# Mutating a helical minibinder against a DUF6984 protein

The surface this binder covers is a group of strands and flanking loops on a DUF6984 domain-containing protein from Burkholderiales. It offers nonpolar side chains, including a tryptophan and a phenylalanine, among acidic residues, arginines and exposed backbone groups.

Target sequence: MRVRSLKDNERALLTALIAGRPRAEELLGSLANVRVEEMNDGGMGGLRFCTSDARPRRLGVQLVEKEFIDSDGVPIMVAVNLDEYGELYELDIWKVDFSSLKRFPSA

Starting sequence of the 67-residue minibinder: RKKKREKFKKLSKEEQIELRLKAARKYMSEIREINLKLEDESGGGYDPKEQSKAKKKFIEEKVLDFL

All structures and outcomes here are computed, so each change in binding is a prediction rather than a measurement.

The binder's second helix runs from target Pro75 and Val96, past Trp94, to Arg58 and Leu59. Its third helix meets target Met39, Asp92, Trp94 and Phe98. Each trial makes two mutations in the baseline, meaning the best binder so far.

## Trial 1: alanine 24 to proline, tyrosine 46 to methionine

These mutations are expected to hurt binding greatly. In the baseline, binder Ala24 rests against target Met77 and Trp94, and the binder's loop residue Tyr46 against target Met39 and Arg48. The variant cannot be placed reliably, so its contacts are unknown. Proline lacks a backbone amide hydrogen and may disrupt helix 2.

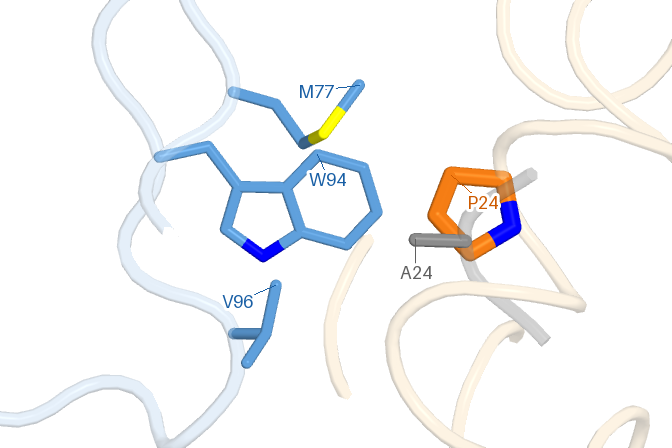
Alanine 24 to proline, with the old side chain gray, the new one orange, and target Met77, Trp94 and Val96 blue. Dashes in these pictures mark polar contacts in a single prediction; the text goes by what most predictions agree on, which may be fewer bonds.

## Trial 2: alanine 24 to tryptophan, serine 52 to isoleucine

The pair is expected to hurt severely. Tryptophan keeps alanine's partners and adds target Glu65, while isoleucine in helix 3 meets target Asp41. However, binder Ile17 and Arg20 lose target Asp97, and binder Met28 loses target Glu65. The bulky ring may crowd helix 2 out of its close fit.

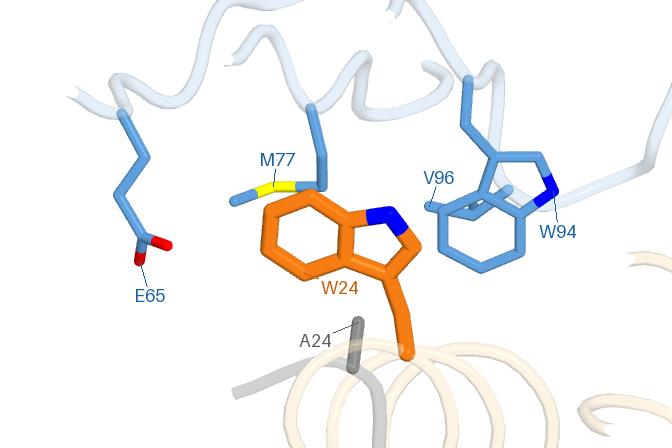
Alanine 24 to tryptophan, with target Glu65, Met77 and Trp94.

## Trial 3: glutamate 33 to alanine, lysine 49 to methionine

Little change in binding is expected, and the baseline stays. Binder position 33 has no lasting target contact with either side chain. Binder Met49 lies against target Asn40 and Asp41 and forms a backbone hydrogen bond with the former, without evident benefit.

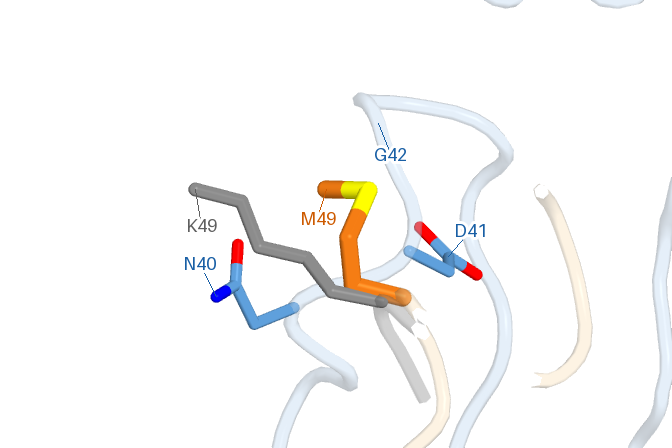
Lysine 49 to methionine, beside target Asn40 and Asp41.

## Trial 4: alanine 24 to leucine, lysine 55 to tryptophan

This combination is expected to hurt greatly. Both positions keep their nonpolar partners, but tryptophan cannot replace lysine's salt bridge to target Asp92. Binder Arg20 also loses its hydrogen bond to the target's Val96 backbone. Lost charge pairing and extra bulk at binder position 24 could both contribute.

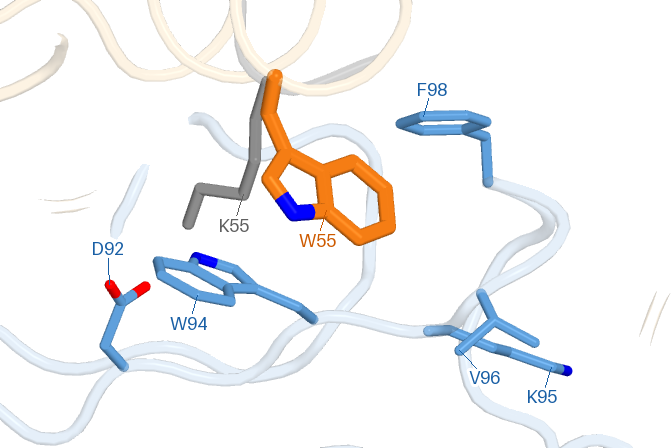
Lysine 55 to tryptophan, with target Asp92, Trp94 and Phe98.

## Trial 5: asparagine 35 to phenylalanine, lysine 49 to asparagine

The mutations are expected to hurt. Binder Asn35 grazes target Leu59 and Asp92, whereas phenylalanine finds no stable partner. Binder position 49 stays in marginal contact with target Asn40. These small contact changes do not clearly explain the loss.

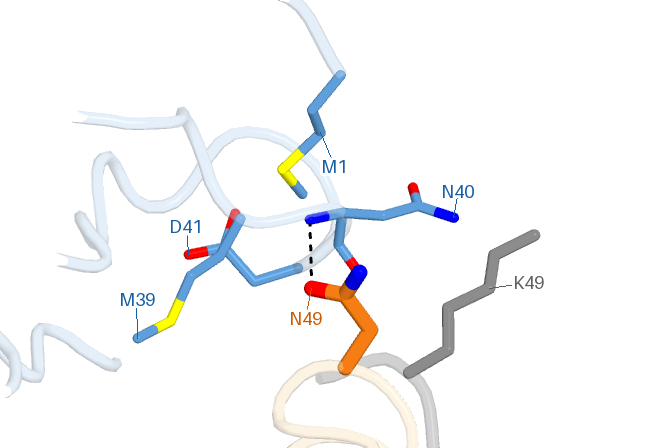
Lysine 49 to asparagine, near target Met39, Asn40 and Asp41.

## Trial 6: leucine 36 to valine, lysine 55 to arginine

Together these are expected to help, and both enter the baseline. Arginine preserves the salt bridge to target Asp92 and the contacts with target Trp94 and Phe98. Its flat, charged end may suit a site combining an acid with aromatic rings.

The shorter valine only brushes target Arg58 and Leu59, where leucine sat against the latter. Binder Glu39 and Lys49 gain packing, while binder Tyr46 loses some. Neither mutation can be credited alone.

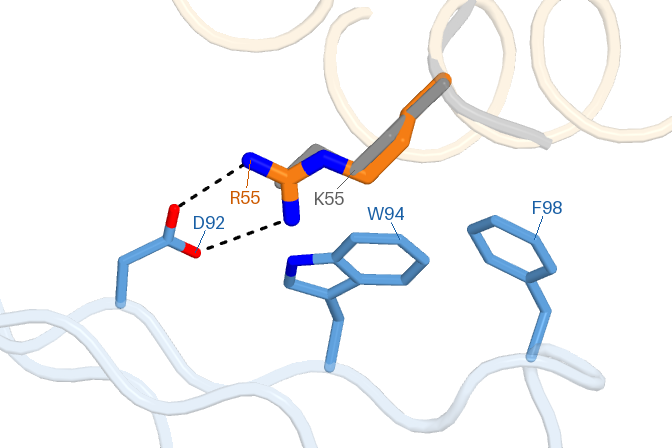
Lysine 55 to arginine, with target Asp92, Trp94 and Phe98.

## Trial 7: isoleucine 31 to valine, isoleucine 59 to valine

Shortening both side chains is expected to hurt. Both still touch target Trp94, and binder Val59 also retains target Phe98. Each has one carbon fewer, so the same partners may be covered less snugly.

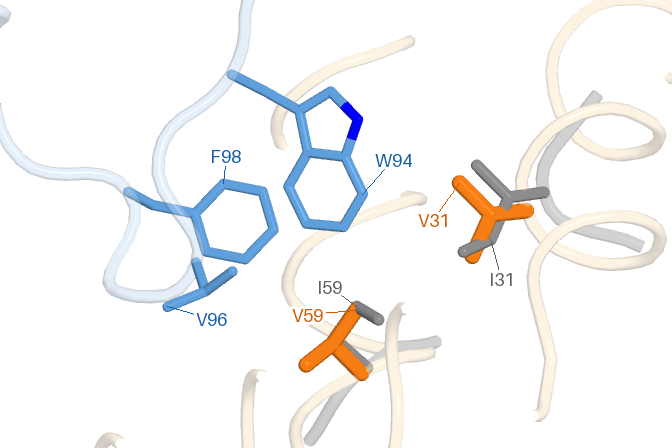
Isoleucines 31 and 59 to valine, around target Trp94 and Phe98.

## Trial 8: proline 48 to alanine, glutamine 51 to proline

These helix 3 mutations are expected to hurt. Alanine keeps target Met39 and Asp41 and adds Asn40, but the new proline gives up glutamine's faint contact with target Asp92. Hydrogen bonds from binder Glu39 to the target's Leu59 backbone and from binder Tyr46 to target Glu90 disappear. A proline deeper in the helix may distort it.

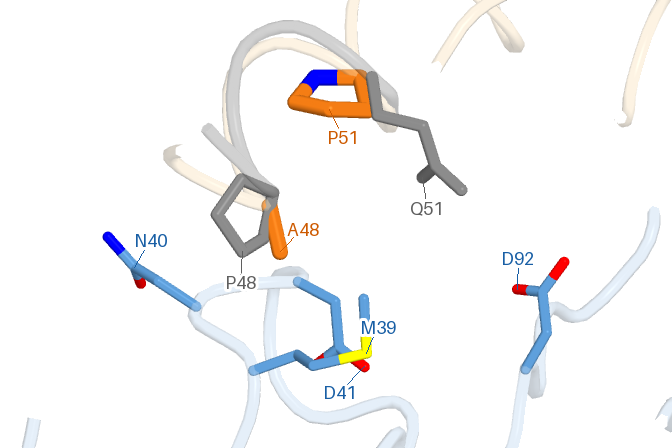
Proline 48 to alanine and glutamine 51 to proline, with target Met39, Asp41 and Asp92.

## Trial 9: asparagine 35 to histidine, serine 52 to glutamine

The pair is expected to help, and both mutations are carried forward. The old side chains only skim the target. Histidine now lies against target Leu59 and hydrogen bonds to Glu90, while glutamine meets target Asp41 and bonds to the Ile93 backbone.

Nearby, binder Glu39 and Gly45 gain contacts with target Tyr89, although binder Ala24 loses target Met77. Longer polar side chains plausibly span gaps that the short ones leave open, but their separate contributions are unknown.

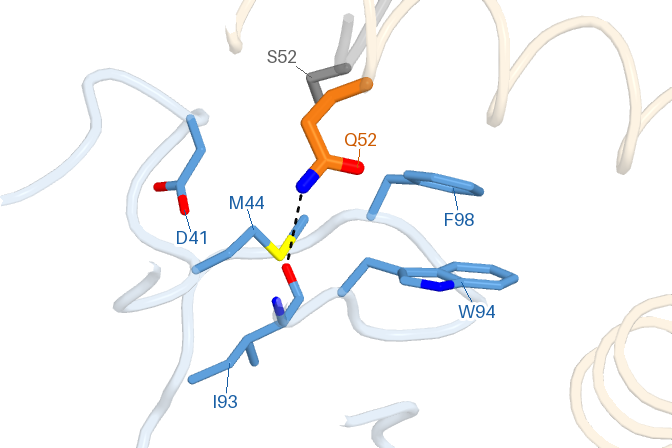
Serine 52 to glutamine, with target Asp41, Met44 and Ile93.

## Trial 10: arginine 32 to alanine, arginine 55 to glutamine

Replacing both arginines is expected to hurt severely. Alanine cannot maintain the hydrogen bond to the target's Gly60 backbone. Glutamine retains target Phe98 but loses Trp94 and the Asp92 salt bridge. The binder shifts, suggesting that one or both arginines help position it.

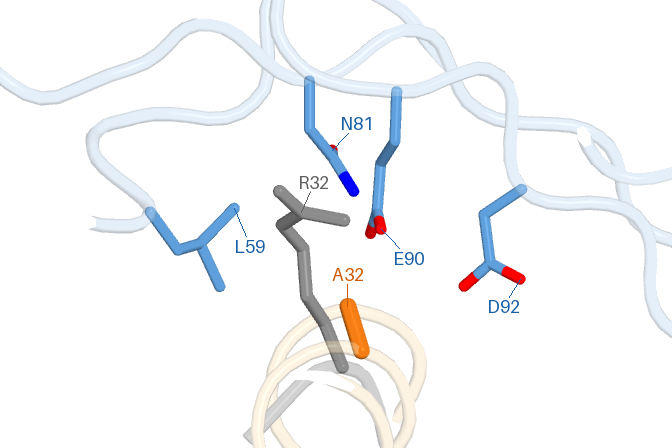
Arginine 32 to alanine near target Leu59, Asn81, Glu90 and Asp92, with the old binder overlaid on the new pose.

## Trial 11: arginine 20 to leucine, proline 48 to aspartate

This variant is expected to hurt binding. Leucine still touches target Val96 and Asp97 but cannot make arginine's hydrogen bond. Aspartate gains a salt bridge to target Arg48 and a bond to the target's Asn40 backbone. Those gains appear outweighed by the losses, which include binder Asp40's salt bridge to target Arg58 and binder Glu39's bond to target Leu59.

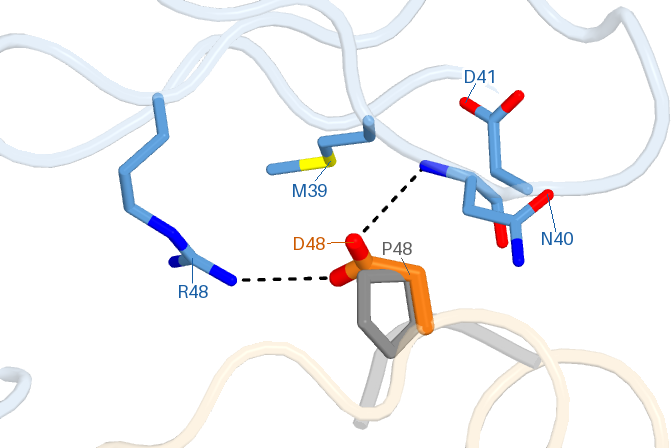
Proline 48 to aspartate, with target Met39, Asn40 and Arg48.

## Trial 12: isoleucine 17 to valine, isoleucine 31 to leucine

The mutations are expected to hurt greatly. Valine keeps target Pro75 but loses Val74 and Asp97, while leucine still meets target Trp94. The binder moves, breaking its Arg20 hydrogen bond and parting its Ala24 from target Trp94. Side-chain shape seems to matter even when nonpolar character is conserved.

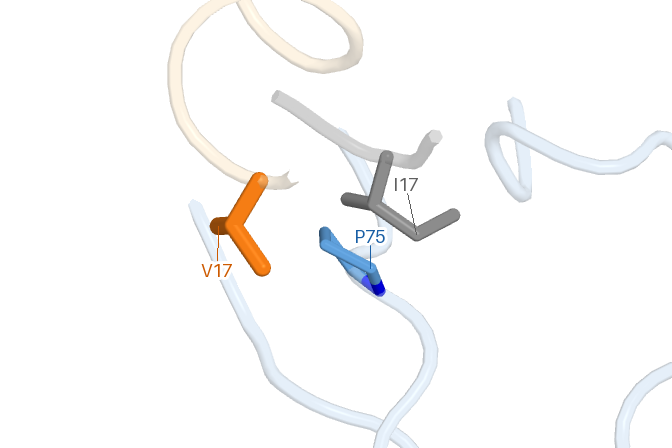
Isoleucine 17 to valine beside target Pro75, with the old binder overlaid on the new pose.

## Trial 13: histidine 35 to leucine, arginine 55 to glutamine

These replacements are expected to hurt. Leucine cannot hydrogen bond to target Glu90, and glutamine again forfeits target Asp92 and Trp94. Binder Gln51 picks up a bond to target Asp92, but binder Gln52 loses its bond to target Ile93. A neutral hydrogen bond may be a poor substitute for the salt bridge.

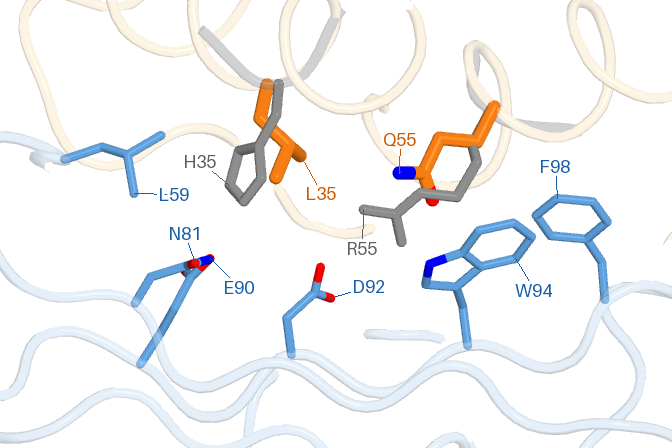
Histidine 35 to leucine and arginine 55 to glutamine, with target Glu90, Asp92 and Trp94.

## Trial 14: arginine 20 to glutamate, alanine 24 to aspartate

The two acids are expected to hurt severely. No dependable binding arrangement emerges, so any explanation rests on the baseline. Glutamate would remove the hydrogen bond donor for target Val96 and put negative charge near target Asp97. Aspartate would press a charge against target Trp94.

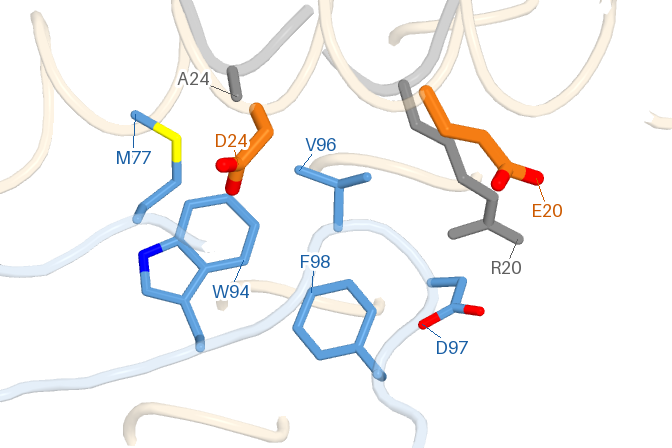
Arginine 20 to glutamate and alanine 24 to aspartate, overlaid on the earlier pose beside target Trp94, Val96 and Asp97.

## Trial 15: arginine 25 to glutamate, lysine 49 to glutamate

These charge reversals are expected to make little difference, and neither is kept. At binder position 25, a salt bridge with target Glu67 gives way to neighboring like charges. Binder Glu49 retains the backbone bond to target Asn40, which needs no particular side chain. The salt bridge appears dispensable here.

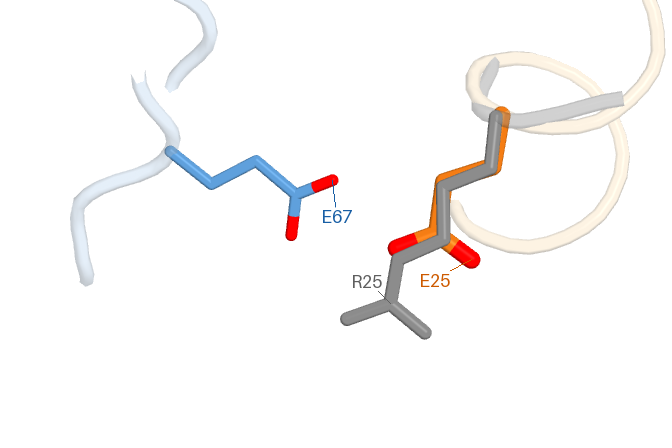
Arginine 25 to glutamate, beside target Glu67.

## Trial 16: glycine 45 to alanine, tyrosine 46 to arginine

Binding is expected to stay about level, leaving the baseline unchanged. In the binder's loop, alanine loses glycine's backbone bond to target Tyr89. Arginine replaces tyrosine's hydrogen bond to target Glu90 with a salt bridge, but approaches the positive target Arg48. Gains and losses may cancel.

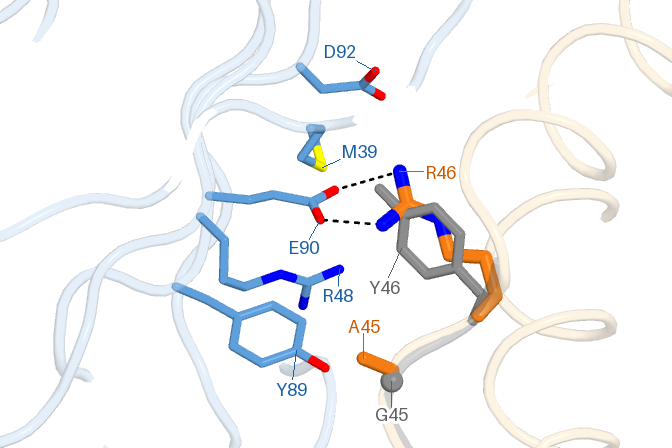
Glycine 45 to alanine and tyrosine 46 to arginine, with target Arg48, Tyr89 and Glu90.

## Trial 17: isoleucine 17 to threonine, isoleucine 59 to valine

The pair is expected to be roughly neutral and is not adopted. Threonine, branched like isoleucine, keeps target Val74 and Pro75, though not Asp97. Valine keeps target Trp94 and Phe98. Tolerance of smaller residues here hints that binder position 31 drives the losses in trials 7 and 12, although no trial isolates it.

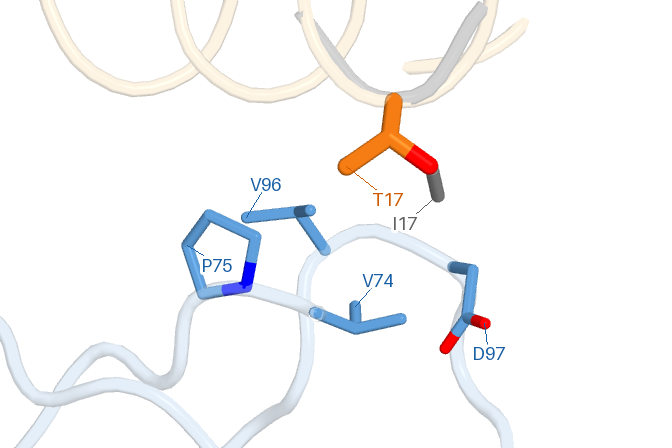
Isoleucine 17 to threonine, with target Val74 and Pro75.

## Trial 18: arginine 20 to tyrosine, leucine 21 to tyrosine

The two tyrosines are expected to hurt. Binder Tyr20 lies against target Val96 and Asp97 without arginine's backbone bond. Binder Tyr21 keeps target Pro75 and adds a hydrogen bond to Glu67, but binder Ile17 loses target Pro75 and Asp97. The new bond apparently does not compensate.

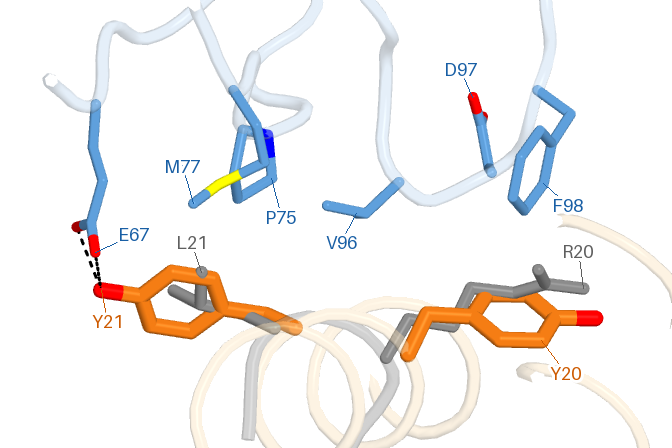
Arginine 20 and leucine 21 to tyrosine, with target Glu67, Pro75 and Val96.

## Trial 19: arginine 20 to tyrosine, glutamate 39 to tryptophan

This combination is expected to hurt. Both rings keep their predecessors' packing partners, and tryptophan still hydrogen bonds to target Tyr89. However, the bonds to the target backbone at Val96 and Leu59 vanish, suggesting that packing alone cannot replace them.

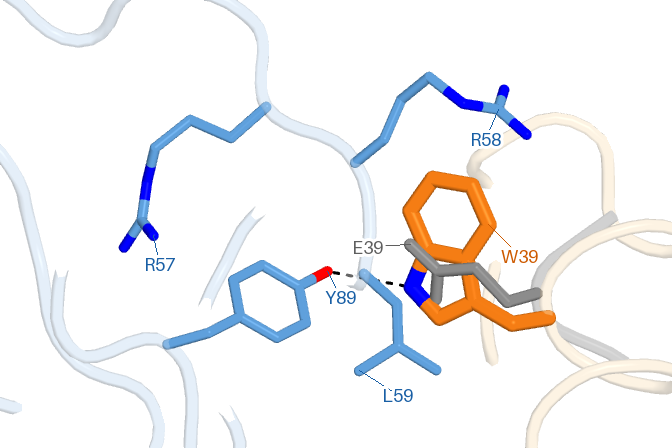
Glutamate 39 to tryptophan, with target Arg58, Leu59 and Tyr89.

## The final design and what the target wants

The best design is that of trial 9, which combines asparagine 35 to histidine, leucine 36 to valine, serine 52 to glutamine and lysine 55 to arginine. Together they are expected to help greatly relative to the start, and the interface is modelled with confidence.

Final sequence: RKKKREKFKKLSKEEQIELRLKAARKYMSEIREIHVKLEDESGGGYDPKEQQKARKKFIEEKVLDFL

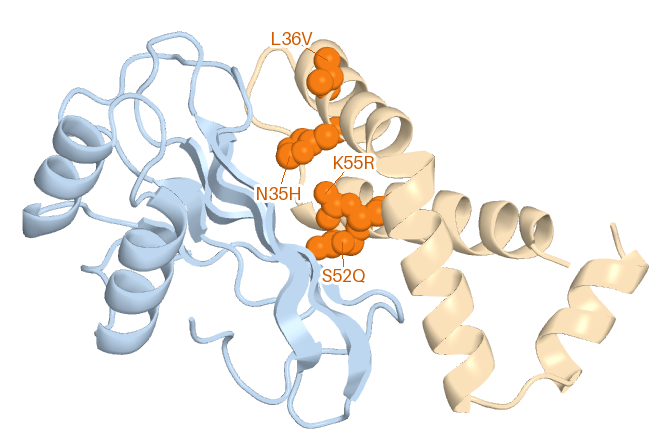
The final complex, with the target pale blue, the binder pale orange and side chains that differ from the start as orange spheres.

Because the mutations come in pairs, preferences at single positions remain inferences. The predictions favor a close nonpolar fit around target Trp94 and Phe98, with a small alanine at binder position 24, isoleucine at 31 and a branched nonpolar residue at 59. Beside these, they favor arginine at binder position 55, touching both rings and pairing with target Asp92.

Around that core, the predictions favor polar side chains long enough to bond to the target backbone: binder Arg20, Arg32, Glu39 and Gln52 reach target Val96, Gly60, Leu59 and Ile93, respectively. Binder His35 adds a bond to target Glu90, while binder positions 25, 33 and 49 appear more permissive.

The changes to avoid, by these predictions, are bulk or charge at binder position 24, new prolines within the helices, loss of positive charge at 55, and replacing side chains that bond to the target backbone with ones that cannot.